# Reading a Binder Interface, One Mutation at a Time

The target is a major tropism determinant N-terminal domain-containing protein from bacteria; the sequence shown may be one domain of it. The binder is a minibinder, a small, helical designed protein. Every structure, contact and verdict here comes from a model's computed assessment of the interface, not from a laboratory measurement.

Target sequence: MSEIKIRRRSRDLPITLSTATASATTIRMEDFAGGVVELGTMSTNATSLQMWGASTDTGPYRRVYKTDGSVADITLAPSTTDGRIYALPDEVFALQFLRVVSATTNSTGTVGIVTLKS

Starting binder sequence: SEEEKLQKELDKIIALLKRVLKLFEKEGKKLIANRLKFAIRMLERLQDGGSIEMALEMVKNFVMKNMSPKYKRPFEKEMDEKMRRFRRILHHQ

A model of the two together, with the target as the first chain:
Amino acid sequence: MSEIKIRRRSRDLPITLSTATASATTIRMEDFAGGVVELGTMSTNATSLQMWGASTDTGPYRRVYKTDGSVADITLAPSTTDGRIYALPDEVFALQFLRVVSATTNSTGTVGIVTLKS
Amino acid sequence: SEEEKLQKELDKIIALLKRVLKLFEKEGKKLIANRLKFAIRMLERLQDGGSIEMALEMVKNFVMKNMSPKYKRPFEKEMDEKMRRFRRILHHQ
Repeated sequence: MSEIKIRRRSRDLPITLSTATASATTIRMEDFAGGVVELGTMSTNATSLQMWGASTDTGPYRRVYKTDGSVADITLAPSTTDGRIYALPDEVFALQFLRVVSATTNSTGTVGIVTLKS
Repeated sequence: SEEEKLQKELDKIIALLKRVLKLFEKEGKKLIANRLKFAIRMLERLQDGGSIEMALEMVKNFVMKNMSPKYKRPFEKEMDEKMRRFRRILHHQ
């Protein structure tokens, strides 16, 4: 009996960091309930990733906040020698579209991969 | 099959990038080499043709930005040829 493959519901998407929301990779969030972002080595002066959400792929994009009124950012633990994996904040999984940007210019050009799972 | 043809062309591109990785390592560009190593692993992991195409553009730009001038044109020619073949299979041209 052959195994049904639809339970393998993951999507890997390449990203390159910058501080500009307009140039950030648009990530379609439909059908996913969890995920991570893995970043390669980067400047230790990088601080955080900002989560920006929209109802359409072109926007407008708005900063995602938690219900307590604080931003739904990822705090980075950057390394010049190792990559890092960070959980995406729970709040982004209610979005139709997500863009991830760095708070600081010293992370510009960092390559990463976003993995979404249902 | 088309998937086998795509994988075969991707393997050729990855082989080219692994040669570039050795070049960066020989030149002592350790940070650049580590970033390229991550990018190669990303290419090996991606399963969607569109995502792979996007990643190839990102990796090409990264290599071109960091490569010594004397290697840029030979790399660009070979990379563009291979990427063109990959895109042709992906888009049925």

The starting binder lays helix 2, helix 3 and the loop between them on the target. Its Phe38 covers target Glu38, Leu39, Gly40, Val111 and Gly112. Nearby, binder Arg45 forms salt bridges with target Asp12 and Glu38, and binder Arg41 forms another with Glu38. Binder Met42, Leu46, Met54, Ala55 and Met58 gather around target Pro14, while Arg35 and Leu31 reach Thr41 and Thr80. The site is therefore mixed: a greasy strand surface with acidic residues beside it.

Each design below mutates the running best, which changes only when a design is predicted to beat it.

## Design 1: Arg35 to Lys and Met58 to Arg

In helix 2, Arg35 hydrogen-bonds to the backbone of target Thr41. In helix 3, Met58 rests against target Pro14 and Ile15. This design makes both residues lysine or arginine, so a charge replaces the greasy methionine.

Binding of the binder after Arg35 to Lys and Met58 to Arg is predicted to be far worse than that of the running best, which stays as it was. The model finds no reliable placement for the pair, so there are no new contacts to read. A likely factor is the charge placed against Pro14 and Ile15, but the two mutations are not separated.

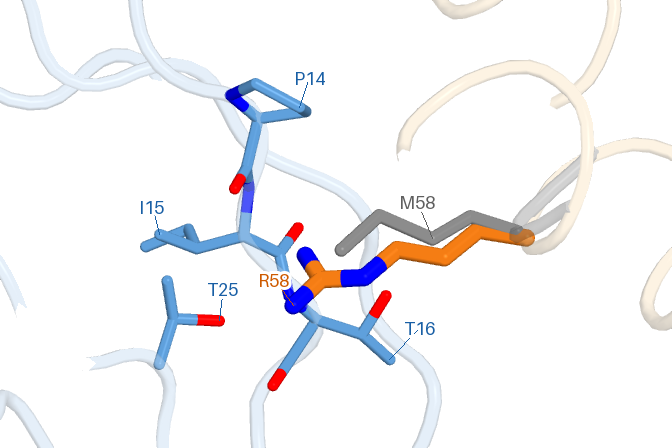
Met58 (gray) to Arg (orange), laid onto the earlier design's pose, near target Pro14, Ile15, Thr16 and Thr25 (blue). Dashes in these pictures mark polar contacts in a single prediction; the text counts only contacts that most of the models share.

## Design 2: Leu46 to Met and Ser51 to Gly

Leu46, in the loop after helix 2, packs against target Asp12 and Pro14. Ser51, early in helix 3, only grazes Asp12, Leu13 and Pro14. One mutation swaps greasy for greasy; the other removes a small side chain.

Applied to the running best, Leu46 to Met with Ser51 to Gly is predicted to be binding-neutral, and the running best is kept. Met46 now touches Asp12 and Ile113, and Gly51 still makes only slight contact. Arg41 loses its salt bridge with target Glu38, yet the verdict barely moves; the contacts don't explain why.

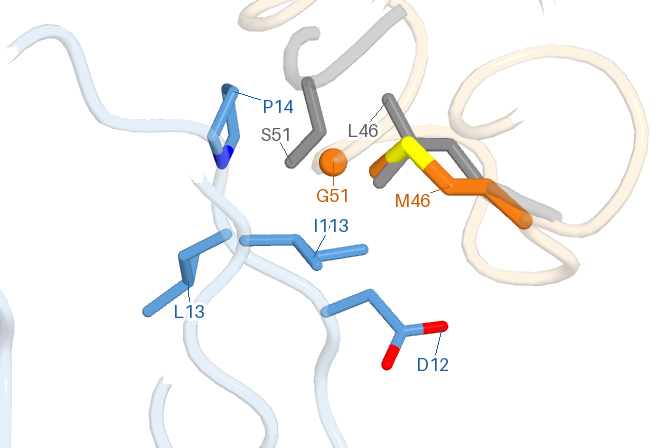
Leu46 to Met and Ser51 to Gly, near target Asp12, Leu13, Pro14 and Ile113.

## Design 3: Lys65 to Met

Lys65 lies toward the far end of helix 3 and has no steady contact with the target. The mutation trades its charge for a greasy side chain of similar length.

Consider Lys65 to Met, which is predicted to improve binding; it becomes the new running best. Met65 makes light contact with target Thr108 and Gly109. Losing an unpaired charge at the edge of the interface may help, though such slight contact explains little.

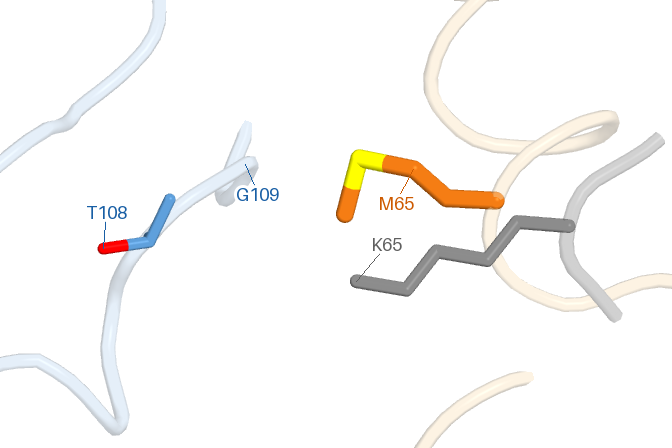
Lys65 to Met, beside target Thr108 and Gly109.

## Design 4: Ala55 to Glu

Ala55, in helix 3, sits directly on target Pro14. Glutamate is both larger and negatively charged.

Against the running best, the Ala55 to Glu variant is predicted to lose heavily on affinity, so it is dropped. No dependable pose emerges. The likely reason is that a bulkier, charged side chain suits neither the space nor the greasy character of Pro14.

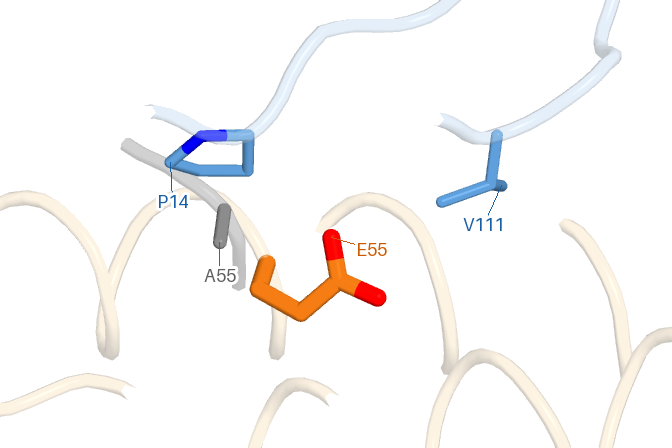
Ala55 to Glu, near target Pro14 and Val111.

## Design 5: Gly49 to Pro and Ser51 to Tyr

Both positions are near the start of helix 3. Gly49 skims target Ile6, and Ser51 skims Asp12 and Pro14. Proline and tyrosine each offer more surface.

Following Gly49 to Pro and Ser51 to Tyr, the binder–target complex shows improved binding in the model, and the pair is carried forward. Pro49 packs against Ile6 and Arg8, and Tyr51 against Leu13 and Pro14. Helix 1 also comes into play: binder Glu2 forms a salt bridge with target Arg8. Met54 loses Pro14. The added surface plausibly helps, but the credit is shared.

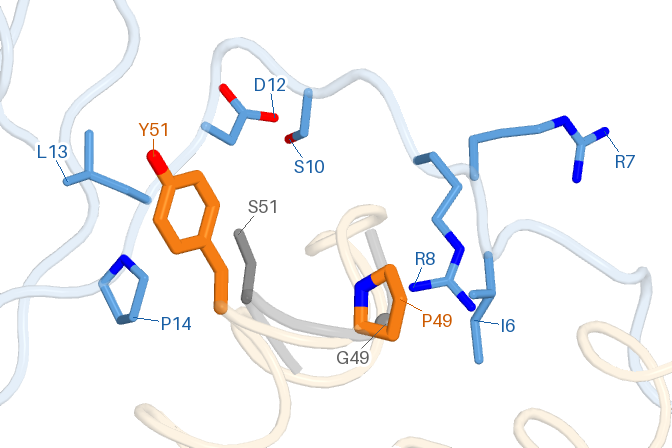
Ser51 to Tyr and Gly49 to Pro, near target Ile6, Arg8, Leu13 and Pro14.

## Design 6: Lys18 to Glu

Lys18, in helix 1, has no steady contact with the target. The mutation reverses its charge.

If Lys18 to Glu goes ahead, the running best is expected to be matched, not beaten, so it stays. Glu18 has no steady contact either, which fits a position too remote to matter much.

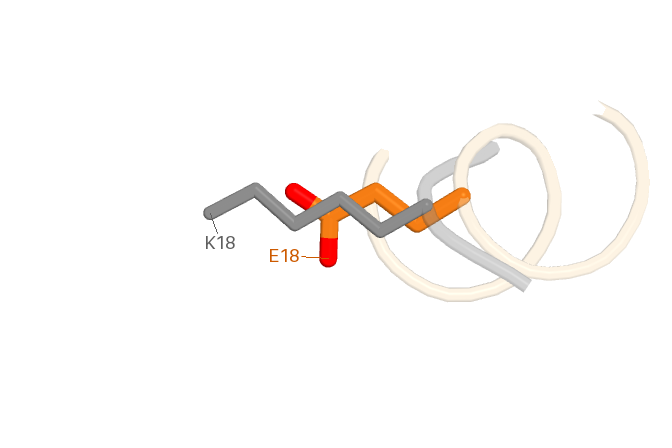
Lys18 to Glu, with no target residue close enough to be drawn.

## Design 7: Glu2 to Lys and Arg35 to Gln

In the running best, Glu2 holds its salt bridge with target Arg8. Arg35 has only loose contact with Thr41, Met42, Ser43, Asn106 and Thr110. One mutation reverses a charge; the other removes one.

Binding of the binder after Glu2 to Lys and Arg35 to Gln is predicted to be far better than that of the running best, and the design replaces it. Lys2 has no steady contact, and helix 1 lets go of target Ile4 and Ile6. Gln35 hydrogen-bonds to the backbone of Thr41, Leu31 packs on Met42, and Tyr51 now packs on and hydrogen-bonds to Arg11. Neutral, polar glutamine seems to suit this spot, but the gain belongs to the pair.

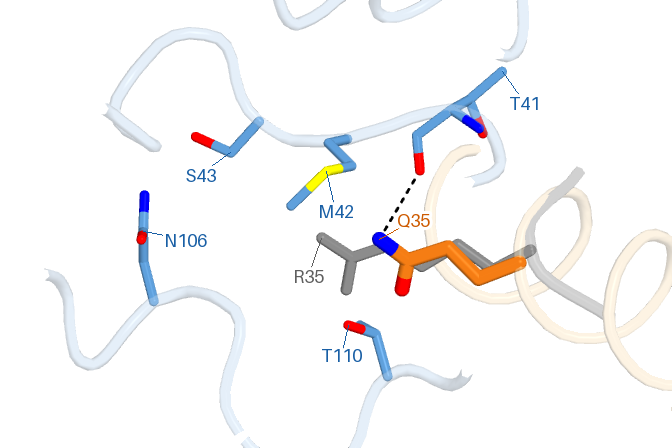
Arg35 to Gln, near target Thr41, Met42, Ser43, Asn106 and Thr110.

## Design 8: Met58 to Val

Met58 now packs on target Pro14, Ile15, Thr16 and Thr25. Valine is also greasy, but shorter and branched.

Applied to the running best, Met58 to Val is predicted to disfavor binding strongly, and it is set aside. Val58 keeps only Thr16, the binder shifts on the target, and Tyr51 loses Arg11. The shorter side chain probably cannot cover the same surface.

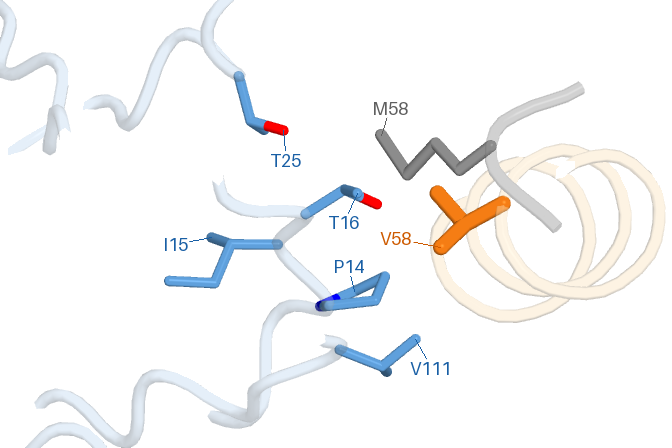
Met58 to Val, near target Pro14, Ile15, Thr16, Thr25 and Val111.

## Design 9: Met58 to Ser

The same methionine now becomes serine, which is small and polar.

Consider Met58 to Ser, which is predicted to worsen binding by a wide margin; the running best stands. Ser58 gains a hydrogen bond to Thr16 but gives up the packing. One polar contact apparently does not repay the lost greasy surface.

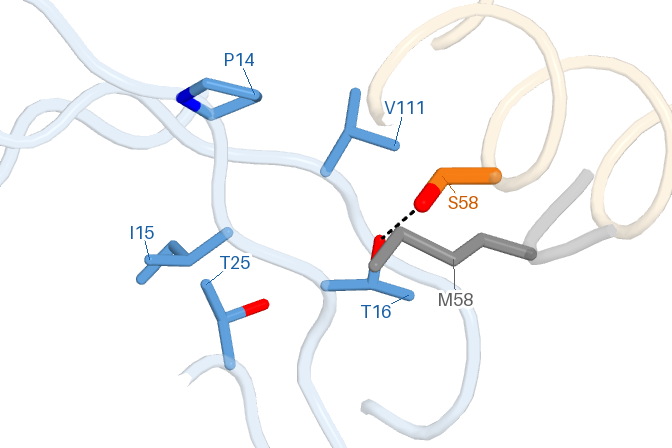
Met58 to Ser, near target Pro14, Ile15, Thr16, Thr25 and Val111.

## Design 10: Leu31 to Lys and Leu46 to Phe

Leu31, in helix 2, packs on target Thr41, Met42 and Ser43. Leu46 packs on Asp12, Leu13 and Pro14. The first gains a charge, the second an aromatic ring.

Against the running best, the Leu31 to Lys, Leu46 to Phe variant is predicted to lose badly on affinity and goes no further. Lys31 hardly meets Thr41, while Phe46 keeps its neighbors and adds Ile113. Tyr51 again loses Arg11. Charge in place of Leu31's greasy surface may hurt, but the pair leaves this unsettled.

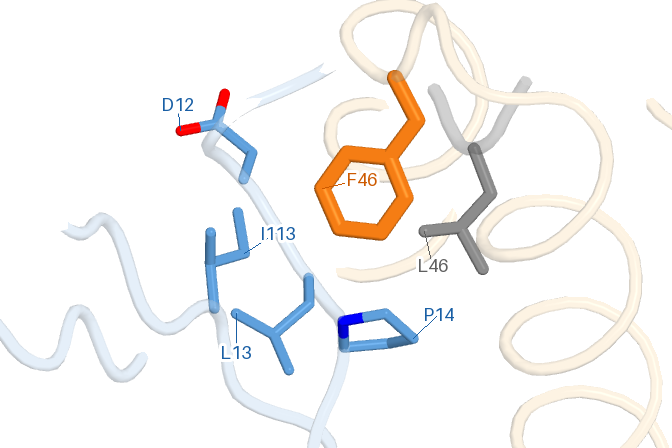
Leu46 to Phe, near target Asp12, Leu13, Pro14 and Ile113.

## Design 11: Tyr51 to Asn and Met58 to Ile

Tyr51 packs on target Arg11, Leu13 and Pro14 and hydrogen-bonds to Arg11. Met58 keeps its contacts with Pro14, Ile15, Thr16 and Thr25.

Following Tyr51 to Asn and Met58 to Ile, the binder–target complex shows severely impaired binding in the model, so neither is kept. Asn51 hydrogen-bonds to the backbone of Asp12 and touches Pro14, but Arg11 and Leu13 are lost. Ile58 trades Thr25 for Val111. The lost aromatic surface is a plausible cause, though not an isolated one.

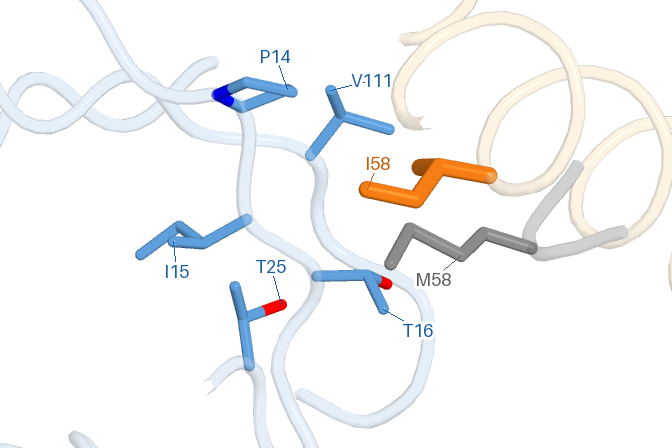
Met58 to Ile, near target Pro14, Ile15, Thr16, Thr25 and Val111.

## Design 12: Arg45 to Tyr and Phe62 to Thr

Arg45, in helix 2, forms salt bridges with target Asp12 and Glu38, packs on Ile113 and hydrogen-bonds to Thr115. Phe62, in helix 3, packs on Thr110.

If Arg45 to Tyr and Phe62 to Thr go ahead, the running best is expected to remain the better binder, and it is retained. Tyr45 keeps only Asp12, and Thr62 hydrogen-bonds to the backbone of Gly109. The binder also shifts. Tyrosine lacks the positive charge that answers two acids, a likely part of the loss.

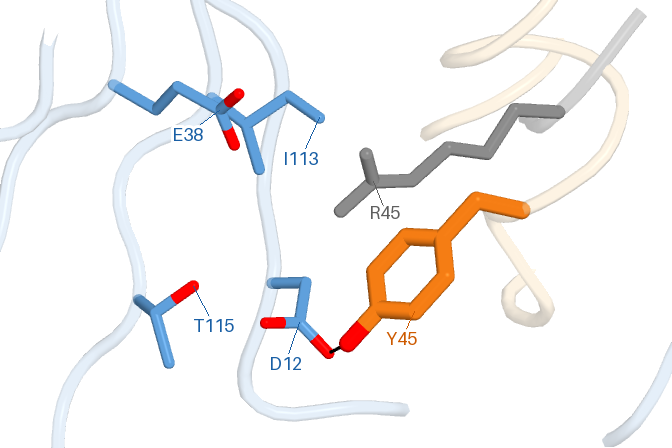
Arg45 to Tyr, near target Asp12, Glu38, Ile113 and Thr115.

## Design 13: Phe38 to His and Arg45 to Tyr

Phe38, in helix 2, covers target Glu38, Leu39, Gly40, Val111, Gly112 and Ile113. Histidine is smaller and more polar. Arg45 to Tyr returns with a new partner.

Binding of the binder after Phe38 to His and Arg45 to Tyr is predicted to be worse than that of the running best, which carries on. His38 keeps only Leu39 and Gly40, and Tyr45 again keeps only Asp12. Less greasy contact and a missing charge may both contribute.

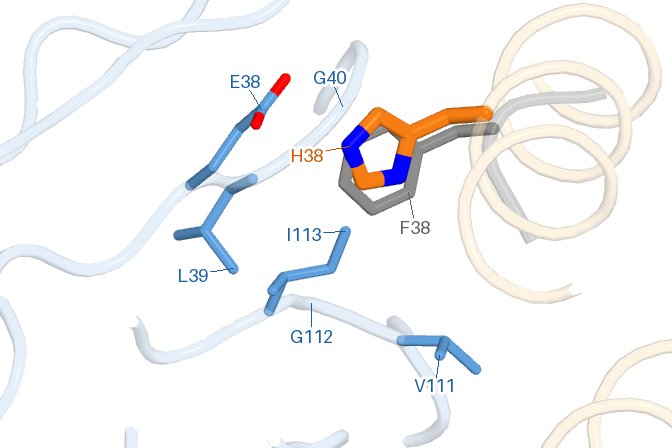
Phe38 to His, near target Glu38, Leu39, Gly40, Val111, Gly112 and Ile113.

## Design 14: Ala55 to Met

Ala55 still sits on target Pro14. Methionine is greasy like alanine, but much larger.

Applied to the running best, Ala55 to Met is predicted to disfavor binding, and alanine stays. Met55 does reach Val111 and Ile113 as well as Pro14, but Phe38 loses Val111, Gly112 and Ile113. The larger side chain seems to take over surface that Phe38 was using.

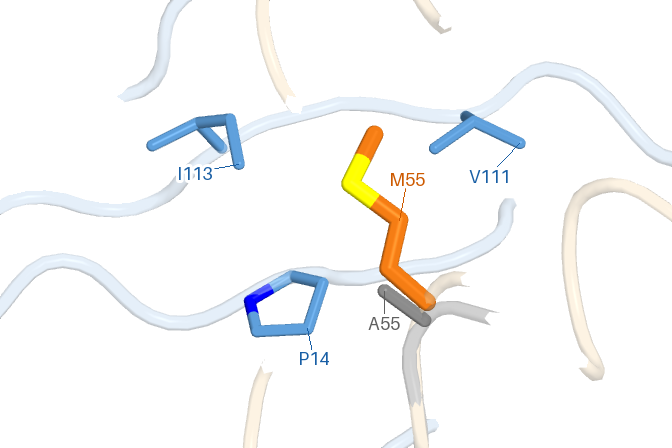
Ala55 to Met, near target Pro14, Val111 and Ile113.

## Design 15: Phe38 to Arg and Met58 to Phe

Two central greasy residues change together: Phe38, on the Leu39 and Val111 surface, and Met58, on the Pro14 and Ile15 surface.

Consider Phe38 to Arg with Met58 to Phe, which is predicted to worsen binding greatly; the design is rejected. Neither new residue has a trustworthy placement. Charge at position 38 is a reasonable suspect, but the pair cannot show which mutation does the harm.

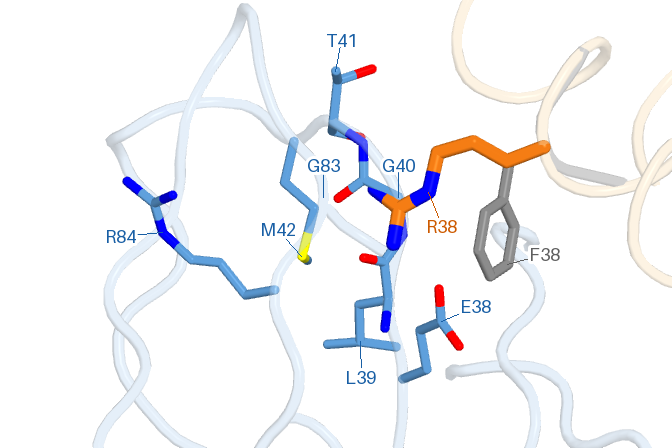
Phe38 to Arg, laid onto the earlier design's pose, near target Glu38, Leu39, Gly40 and Thr41.

## Design 16: Phe38 to Tyr and Leu46 to Phe

Tyrosine keeps Phe38's ring and adds a polar hydroxyl. Leu46 to Phe, seen earlier beside Leu31 to Lys, enlarges the loop contact with Asp12, Leu13 and Pro14.

Against the running best, the Phe38 to Tyr, Leu46 to Phe variant is predicted to lose by a large margin on affinity, leaving the running best in place. Tyr38 holds only Gly40, while Phe46 again adds Ile113. Met42 loses Pro14, and Tyr51 loses Arg11. The added polarity may suit this greasy patch poorly, though Phe46 could share the blame.

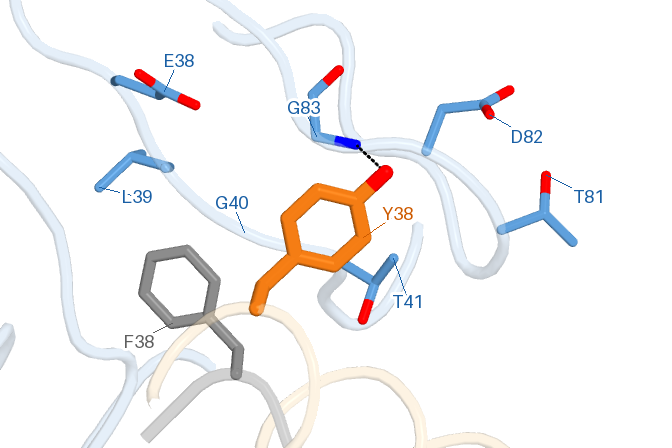
Phe38 to Tyr, near target Glu38, Leu39, Gly40 and Thr41.

## The overall best design

The overall best is the design from Glu2 to Lys and Arg35 to Gln, which also carries Lys65 to Met, Gly49 to Pro and Ser51 to Tyr. It is predicted to bind far better than the starting design.

Final binder sequence: SKEEKLQKELDKIIALLKRVLKLFEKEGKKLIANQLKFAIRMLERLQDPGYIEMALEMVKNFVMMNMSPKYKRPFEKEMDEKMRRFRRILHHQ

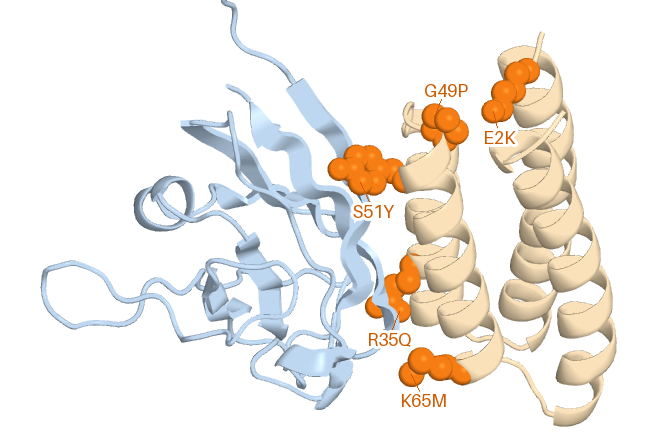
The whole final complex, with the target pale blue, the binder pale orange and the side chains that differ from the start shown as orange spheres.

## What this target wants from a binder

The predictions favor a greasy core flanked by well-placed polar contacts. Position 58 wants methionine: valine and serine each fail alone, and arginine, isoleucine and phenylalanine fail in pairs. Position 55, against target Pro14, wants something small, since both glutamate and methionine lose on their own.

Position 38 appears to want phenylalanine, to cover Leu39, Gly40 and the strand from Val111 to Ile113. Histidine, arginine and tyrosine all lose there, though always alongside another mutation. Position 45 likewise seems to want arginine, facing target Asp12 and Glu38; tyrosine loses in two different pairs.

Around the edge the evidence is softer. Tyrosine at 51 and glutamine at 35 each arrive in a winning pair, reaching Arg11 and the Thr41 backbone in the final design. Leucine at 31 and 46 is the safe choice, although methionine at 46 ties in a pair. Methionine at 65 helps by itself.

What to avoid, then, is charge or bulk against Pro14, and shortened side chains at position 58. A new contact is no guarantee either: several losing designs gain one while giving up broader packing elsewhere.